# A nanobody against a DUF4625 domain

A glutamate in a surface loop is the landmark of this site on the DUF4625 domain-containing protein from Flavobacteriaceae. Around it lie strands that expose hydrophobic side chains and backbone groups, flanked by further charges.

Target sequence: MKKILILLFTVTLSLSCSNDDDSIQEEKAIVNIRLKNESDLNYKDIVVYNVDYGNLDSGEFSEYKVFEKAYRYANVKLSAQGTEYTLQPYDYVGEEPLKDGNYTYVLTLIDGNVNIELVKE

Starting nanobody: QVKLQESGGGLVQPGGSLRLSCASSVPISSISAMGWYRQAPGKQRELVAGINSAGKAYYADSVKGRFTISRDDAKNTVFLQMNSLTTEDTAVYYCNAFQDRPRFIWDYWGQGTQVTVSS

A model of the two together, with the target as the first chain:
Amino acid sequence: MKKILILLFTVTLSLSCSNDDDSIQEEKAIVNIRLKNESDLNYKDIVVYNVDYGNLDSGEFSEYKVFEKAYRYANVKLSAQGTEYTLQPYDYVGEEPLKDGNYTYVLTLIDGNVNIELVKE
Amino acid sequence: QVKLQESGGGLVQPGGSLRLSCASSVPISSISAMGWYRQAPGKQRELVAGINSAGKAYYADSVKGRFTISRDDAKNTVFLQMNSLTTEDTAVYYCNAFQDRPRFIWDYWGQGTQVTVSS
């Protein structure tokens, strides 16, 4: 007696009940990003995604800036105490873009590297 | 070099309306996002409204339902329609543009236009 369960007859029924398939490509978002400096250092000349955020003192928030695409990680340059720090993520491949909303990149320096924690507001 | 020029500010009574314009020296079709910011005396500059290249808009809670941002790519201009103005809307209004191009920093600002809401 065969114990083979036939499971294949239900797999193909749900492939195209969604009307979202064409809307997935190149949808542009509106993503507002501010920074928070959670270090003990004052940051100077902050650039995120090639956008100038200027200076940001310890514990402060920046203003929001408008983006049409952003990710959990970002390209960041900043200076603190005369030293330049950078973050150059290679992780965008396979990363899902952020949905519409207001976000904070919480910036810290860990072992001489810029660290980002994303907070959705 | 990109230049942004605001116009349309002025003195208006409470409950009145103004339309701000931000003219760009380059095609705004090449600009990823544009925003209107305001700075009241003694306050930090704040984002009021933003618009992306597809025409999707953002509004700060304080202006939602009263302000409308729009873009006209043929005129290289972004507009802010401001209705039901209150004295709390008194500020210098700035236009900002961001271009998504490699190897350049593209945070462009206009010089600002004064909006004064007073009886």
């Amino acid at each position: 007696m065969k114990k083979i369960l036939i499971l294949l007859f239900t797999v193909t029924l749900s492939l195209s009940c969604s009307n979202d398939d064409d809307s997935i490509q190149e949808e542009k978002a509106i993503v507002n990003i501010r920074l928070k400096n959670e270090s003990d250092l004052n940051y100077k000349d902050i650039v995120v995604y090639n956008v100038d955020y200027g200076n940001l003192d310890s514990g402060e928030f920046s203003e929001y800036k408008v983006f049409e695409k952003a990710y959990r990680y970002a390209n960041v340059k900043l200076s603190a105490q005369g030293t330049e720090y950078t973050l150059q993520p290679y992780d965008y491949v396979g990363e899902e873009p952020l949905k519409d909303g207001n976000y904070t990149y919480v910036l810290t320096l860990i072992d001489g590297n810029v660290n980002i924690e994303l907070v959705k507001e | 070099q990109v230049k942004l020029q605001e116009s349309g500010g002025g003195l208006v009574q409470p409950g009145g309306s103004l339309r701000l314009s931000c003219a760009s020296s380059v095609p705004i079709s090449s600009i990823s996002a544009m925003g209107w910011y305001r700075q009241a005396p003694g306050k930090q500059r704040e984002l009021v409204a933003g618009i992306n290249s597809a025409g999707k808009a953002y509004y700060a809670d304080s202006v939602k339902g009263r302000f409308t941002i729009s873009r006209d790519d043929a005129k290289n201009t972004v507009f802010l329609q401001m209705n039901s103005l209150t004295t709390e809307d008194t500020a210098v209004y700035y236009c900002n543009a961001f271009q998504d191009r490699p190897r350049f920093i593209w945070d462009y600002w206009g010089q600002g236009t004064q909006v004064t809401v007073s009886s």

Every structure and outcome here comes from computation, and none is a laboratory measurement. Numbering runs sequentially along each chain, with no antibody scheme.

At the outset, the binder's CDR1 and CDR2 meet target E68, its framework lies across target E63, Y64 and V66, and its CDR3 reaches target V47, V51 and K65. Each step makes replacements in the binder and is compared with the working design, the best so far.

## 1. Is the I105->A/D107->S version predicted to be a better binder?

No, a far poorer one. In CDR3, I105 rests on target V47, while D107 touches target V51 and forms a salt bridge with target K65. The variant has no reliable pose. It gives up both hydrophobic bulk and a charge, and this step cannot separate the two.

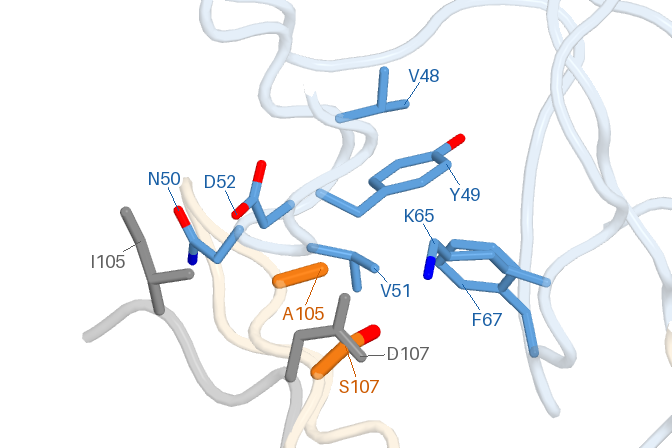
I105->A/D107->S on the earlier pose near target V51 and K65, with old side chains gray, new ones orange and target residues blue. Here and below, any dashes link polar atoms that lie close in one sampled model; the text counts only contacts that most of the models share.

## 2. Is modelled binding tighter or looser after D107->S?

Much looser, again with no dependable pose. Serine is short and neutral, so it cannot replace the salt bridge to target K65. This replacement suffices for a loss like that of step 1, which leaves the effect of A105 open.

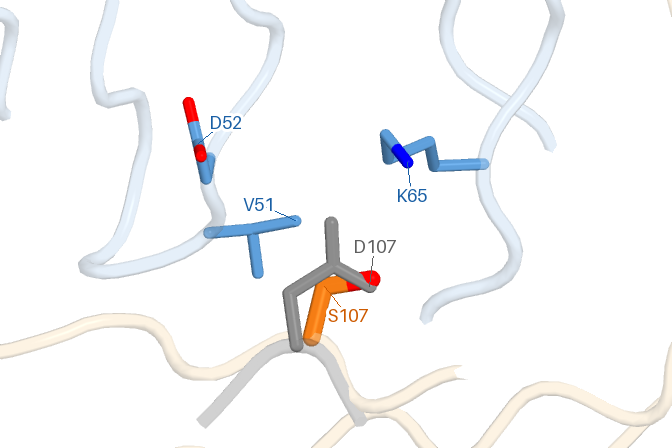
D107->S on the earlier pose, beside target V51, D52 and K65.

## 3. With A57->T, is the binder expected to hold on more firmly?

No, far less firmly. A57 in CDR2 only grazes target I30, and the threonine variant finds no settled placement. So faint a contact does not explain the loss, though a branched side chain might disturb the neighboring binder residues K56 and Y58.

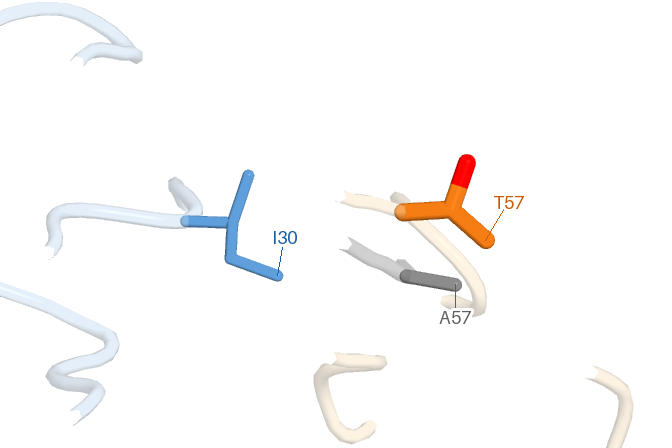
A57->T beside target I30.

## 4. Does S32->N/D100->E make a better binder in the prediction?

No, a poorer one. In CDR1, S32 lies against target E68, and asparagine turns that contact into a hydrogen bond. Binder position 100, in CDR3, has no lasting contact as either acid. These contacts do not account for the decline, but they show that a new hydrogen bond is no guarantee of improvement.

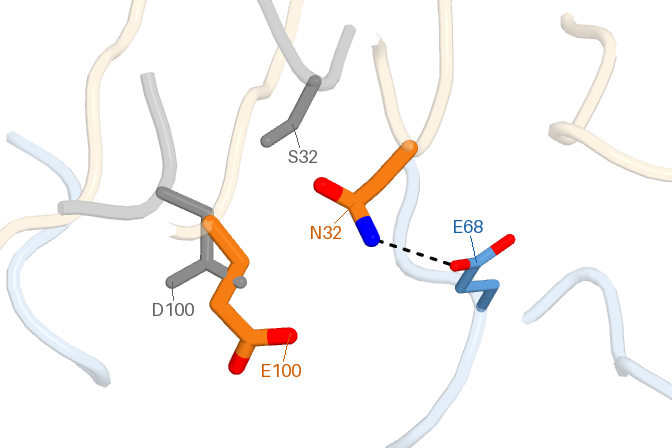
S32->N/D100->E with target E68.

## 5. Tighter or looser predicted binding after A54->L/K56->L?

Far looser. In CDR2, A54 sits against target K28, and K56 lies along target I30 while forming a salt bridge with target D100. The double leucine variant has no trustworthy pose. Lost charge pairing and added bulk at 54 are both plausible causes.

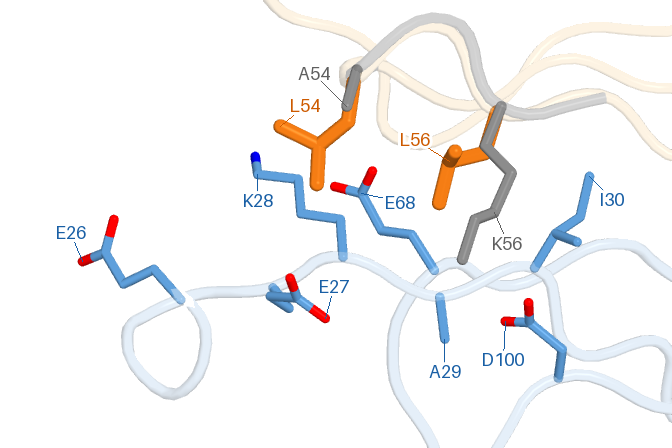
A54->L/K56->L on the earlier pose, near target K28, I30 and D100.

## 6. Would A57->V give a firmer modelled hold?

No, a much weaker one. Valine might seem a natural partner for target I30, which the alanine brushes, yet no clear pose emerges. Since valine resembles threonine in shape but lacks its hydroxyl, polarity alone is unlikely to explain step 3.

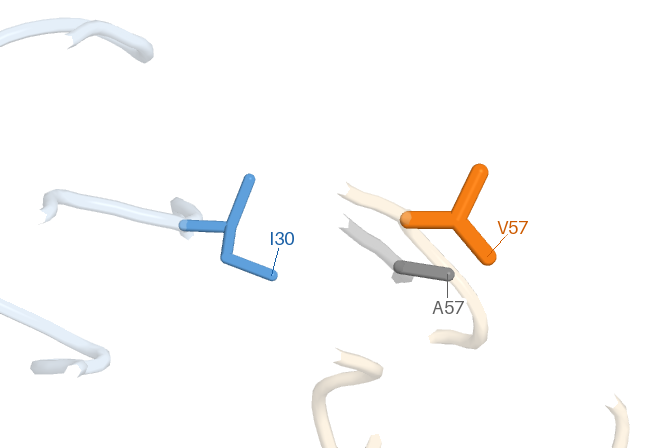
A57->V beside target I30.

## 7. Is the S53->N/A57->V version a better binder by prediction?

No, it is far poorer, and its placement is uncertain. S53 in CDR2 hydrogen bonds to target K28 and E68, and its backbone also bonds to E68. Asparagine could upset that compact arrangement, but V57 is already damaging alone, so N53 cannot be judged.

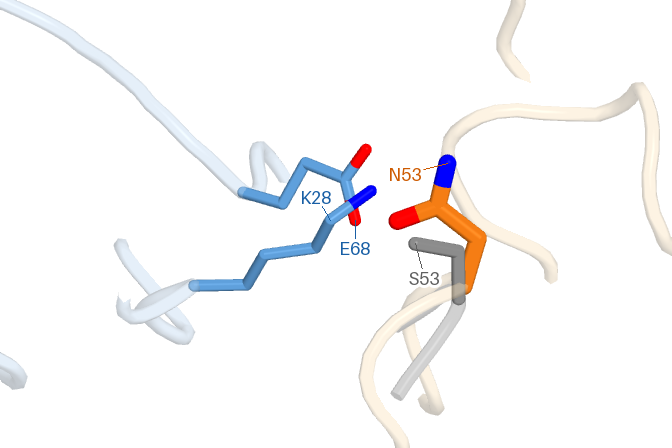
S53->N on the earlier pose, with target K28 and E68.

## 8. Is computed binding tighter or looser with N52->D/Y58->F?

Much looser, with no convincing pose. In CDR2, N52 hydrogen bonds to the backbone of target A29 and leans on target E68, while Y58 covers target I30, N32 and N102. Aspartate brings negative charge beside E68, and phenylalanine removes a hydroxyl near two asparagines. Either could contribute.

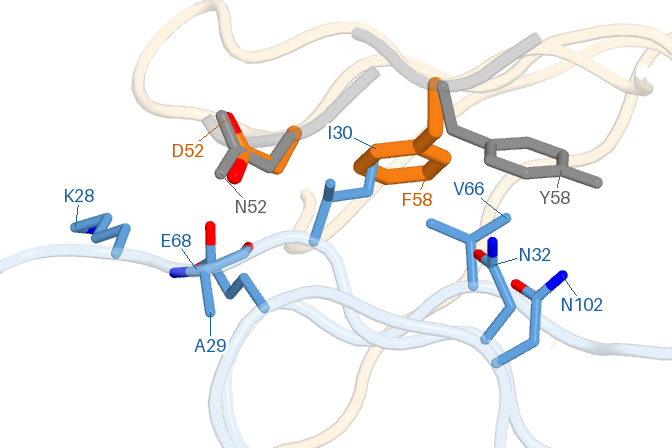
N52->D/Y58->F on the earlier pose, near target A29, I30, N32, E68 and N102.

## 9. Is the binder expected to grip more firmly with A57->Y?

No, far less firmly. An aromatic ring in place of alanine's light touch on target I30 also leaves the pose unresolved. Three larger residues fare alike here, suggesting that the local CDR2 structure needs a small one.

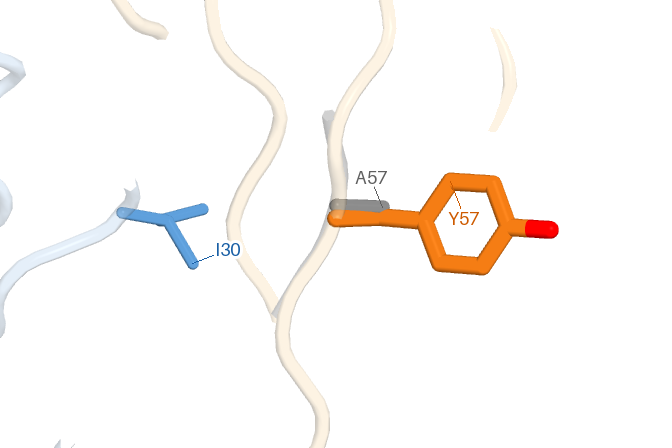
A57->Y beside target I30.

## 10. Does N52->W/I105->V yield a better predicted binder?

No, a far poorer one, without a reliable pose. Tryptophan puts a large ring where N52 bonds to the backbone of target A29, and valine shortens the side chain that meets target V47. Crowding at 52 is plausible, though this pair does not isolate it.

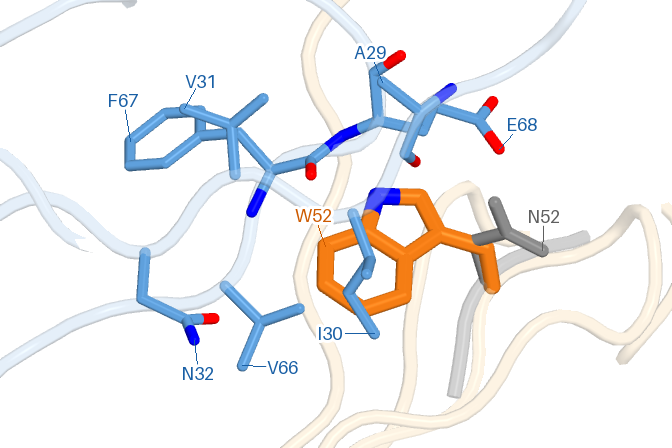
N52->W on the earlier pose, near target A29, I30 and E68.

## 11. Tighter or looser modelled binding after F98->M/D100->E?

Far tighter, and this becomes the working design. In CDR3, F98 touches only target V51, whereas M98 reaches target V51, K65 and F67. The flexible methionine may follow this surface better than a rigid ring. Binder E100 comes close to the like charge of target E68, which is no obvious help, but neither replacement is tested alone.

The wider interface shifts too. Binder A33 gains contact with target F67, and binder Y37 meets target K65 and moves its hydrogen bond from the backbone of target Y64 to that of V66. Binder D107 loses its salt bridge, and binder K56 no longer packs against target D100.

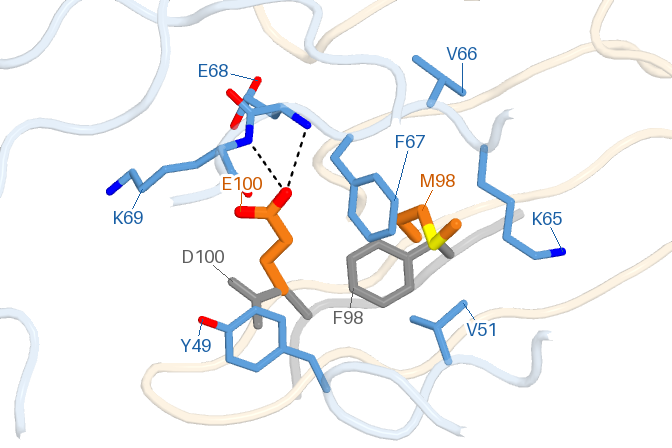
F98->M/D100->E with target V51, K65, F67 and E68.

## 12. Would N52->T make the predicted hold firmer?

No, much weaker. Threonine keeps the contacts that N52 now makes with target I30 and E68, but loses the hydrogen bond to the backbone of target A29. Binder A33 and Y37 also lose their new contacts with target F67 and K65. The asparagine amide probably helps seat the whole interface.

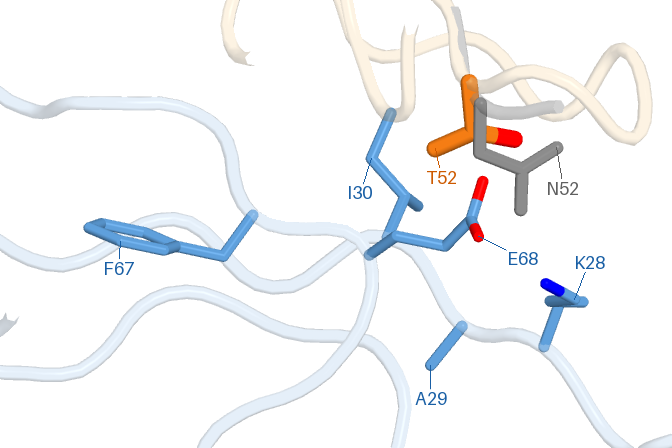
N52->T with target A29, I30 and E68.

## 13. Is the S32->R/D107->G version modelled as a better binder?

No, a far poorer one, with no settled pose. Arginine replaces the small serine against target E68. Glycine removes the side chain touching target V51 and may make CDR3 floppier. Step 2 casts suspicion on position 107, although D107 has no salt bridge in the current pose.

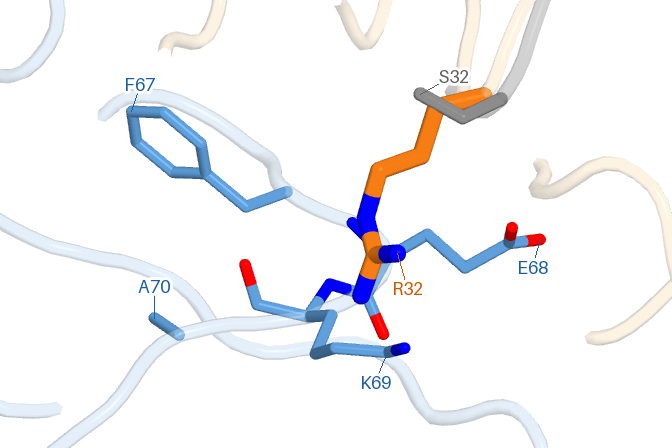
S32->R on the earlier pose, near target F67, E68 and K69.

## 14. Is expected binding tighter or looser after E100->V/I105->L?

Looser. Valine removes the like-charge approach to target E68 but finds no stable contact of its own. In the working design, I105 lies against target Y49, V51 and F67 and shares a backbone hydrogen bond with Y49. Leucine keeps all of this except the packing against Y49. The contacts do not settle which replacement is responsible.

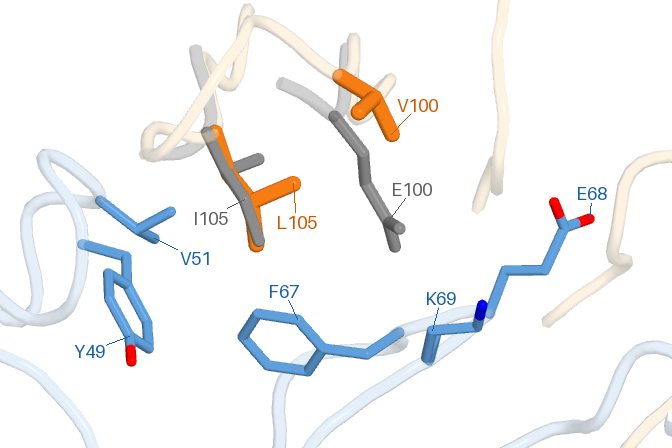
E100->V/I105->L with target Y49, V51, F67 and E68.

## 15. With N52->D, is the computed grip firmer?

No, far weaker, and the pose is uncertain. Aspartate has nearly the shape of asparagine but lacks the amide that can donate a hydrogen bond to the backbone of target A29. Its charge may also repel target E68. This replacement could by itself account for step 8.

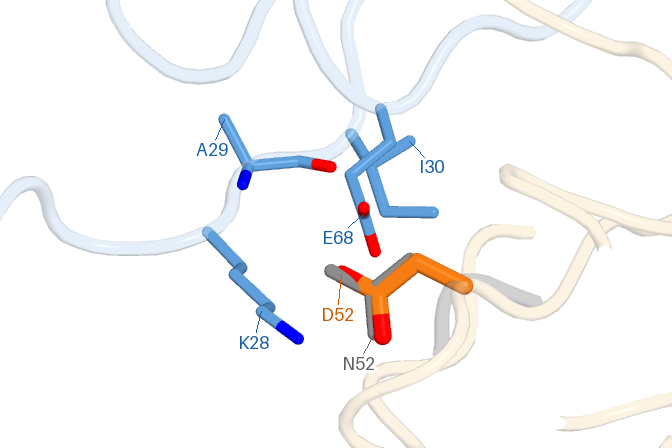
N52->D on the earlier pose, near target A29, I30 and E68.

## 16. Is the N52->W version predicted to bind better?

No, far worse, with no dependable placement. Tryptophan is probably too large to sit between target I30 and E68 while bonding to the A29 backbone. Threonine, aspartate and tryptophan differ widely, but all lack asparagine's amide, the likeliest common explanation.

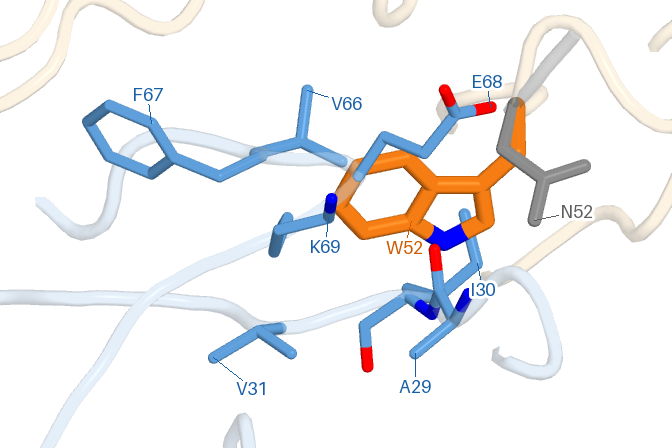
N52->W on the earlier pose, near target A29, I30 and E68.

## 17. Tighter or looser predicted binding after S32->R/R103->E?

Neither, really, so the working design stays. R32 keeps serine's contact with target E68 and adds a salt bridge, and binder E100 no longer crowds that charge. Position 103 in CDR3 has no persistent contact before or after. An exposed salt bridge may be worth little, or the replacements may offset each other. R32 is tolerated here, which points toward G107 as the trouble in step 13.

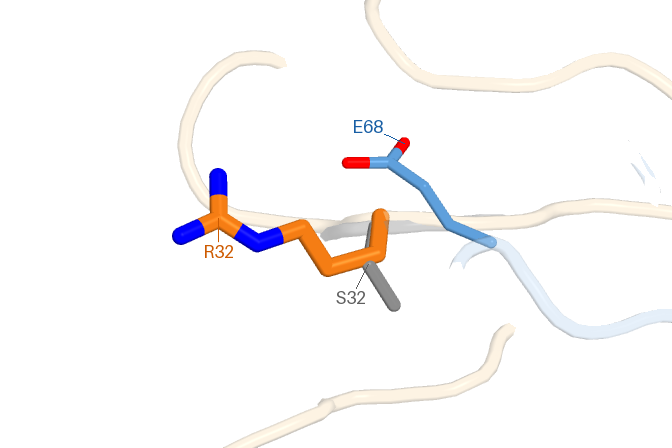
S32->R with target E68.

## 18. Would A105 in place of isoleucine, I105->A, give a firmer modelled hold?

Yes, a firmer one, and it is carried forward. Alanine gives up the packing against target Y49, V51 and F67, but keeps the backbone bond with Y49 and adds one from its backbone to target N50. Binder E100 now rests against target F67 and E68 without the like-charge approach. Binder K56 regains packing with target D100, while binder Y37 loses it with target K65.

A small side chain may let CDR3 settle closer, as neither isoleucine nor leucine does. The same replacement appears in step 1, but there it accompanies the damaging S107 and lacks M98 and E100.

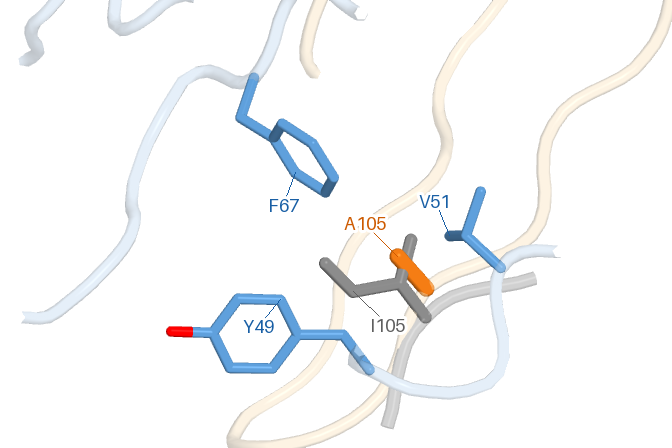
I105->A with target Y49, V51 and F67.

## What does this target want from a binder?

The best design overall carries F98->M/D100->E/I105->A. It is predicted to bind far better than the start, with a confidently modelled interface.

Final nanobody: QVKLQESGGGLVQPGGSLRLSCASSVPISSISAMGWYRQAPGKQRELVAGINSAGKAYYADSVKGRFTISRDDAKNTVFLQMNSLTTEDTAVYYCNAMQERPRFAWDYWGQGTQVTVSS

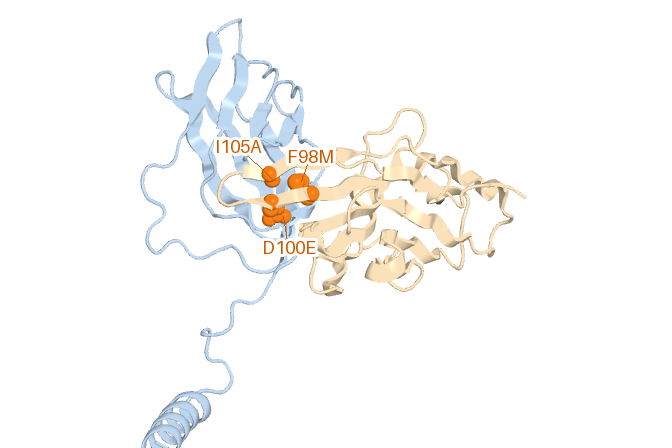
The final complex, with the target pale blue, the binder pale orange and the side chains that differ from the start as orange spheres.

In CDR2, the predictions favor asparagine at 52 for its bond to the target A29 backbone, and a small alanine at 57. Around them, S53 bonds to target K28 and E68, K56 pairs with target D100, and Y58 covers target I30, N32 and N102, though these three are never changed alone.

In CDR3, they favor M98 together with E100. The methionine spreads over target V51, K65 and F67, and the glutamate finally hydrogen bonds to the backbone of target E68 and K69. Alongside that pair, position 105 does best small, with its backbone bonding to target Y49 and N50. Position 107 favors aspartate, whose salt bridge to target K65 is present again in the final model.

The untested framework supplies the rest. Binder Y37 bonds to the backbone of target Y64 and V66, binder L47 lies on those same residues, and binder R45 pairs with target E63.

The predictions argue against replacing N52, enlarging A57 or stripping the acid from 107. Extra polar contacts from position 32 to target E68 bring no gain in the pairs tried.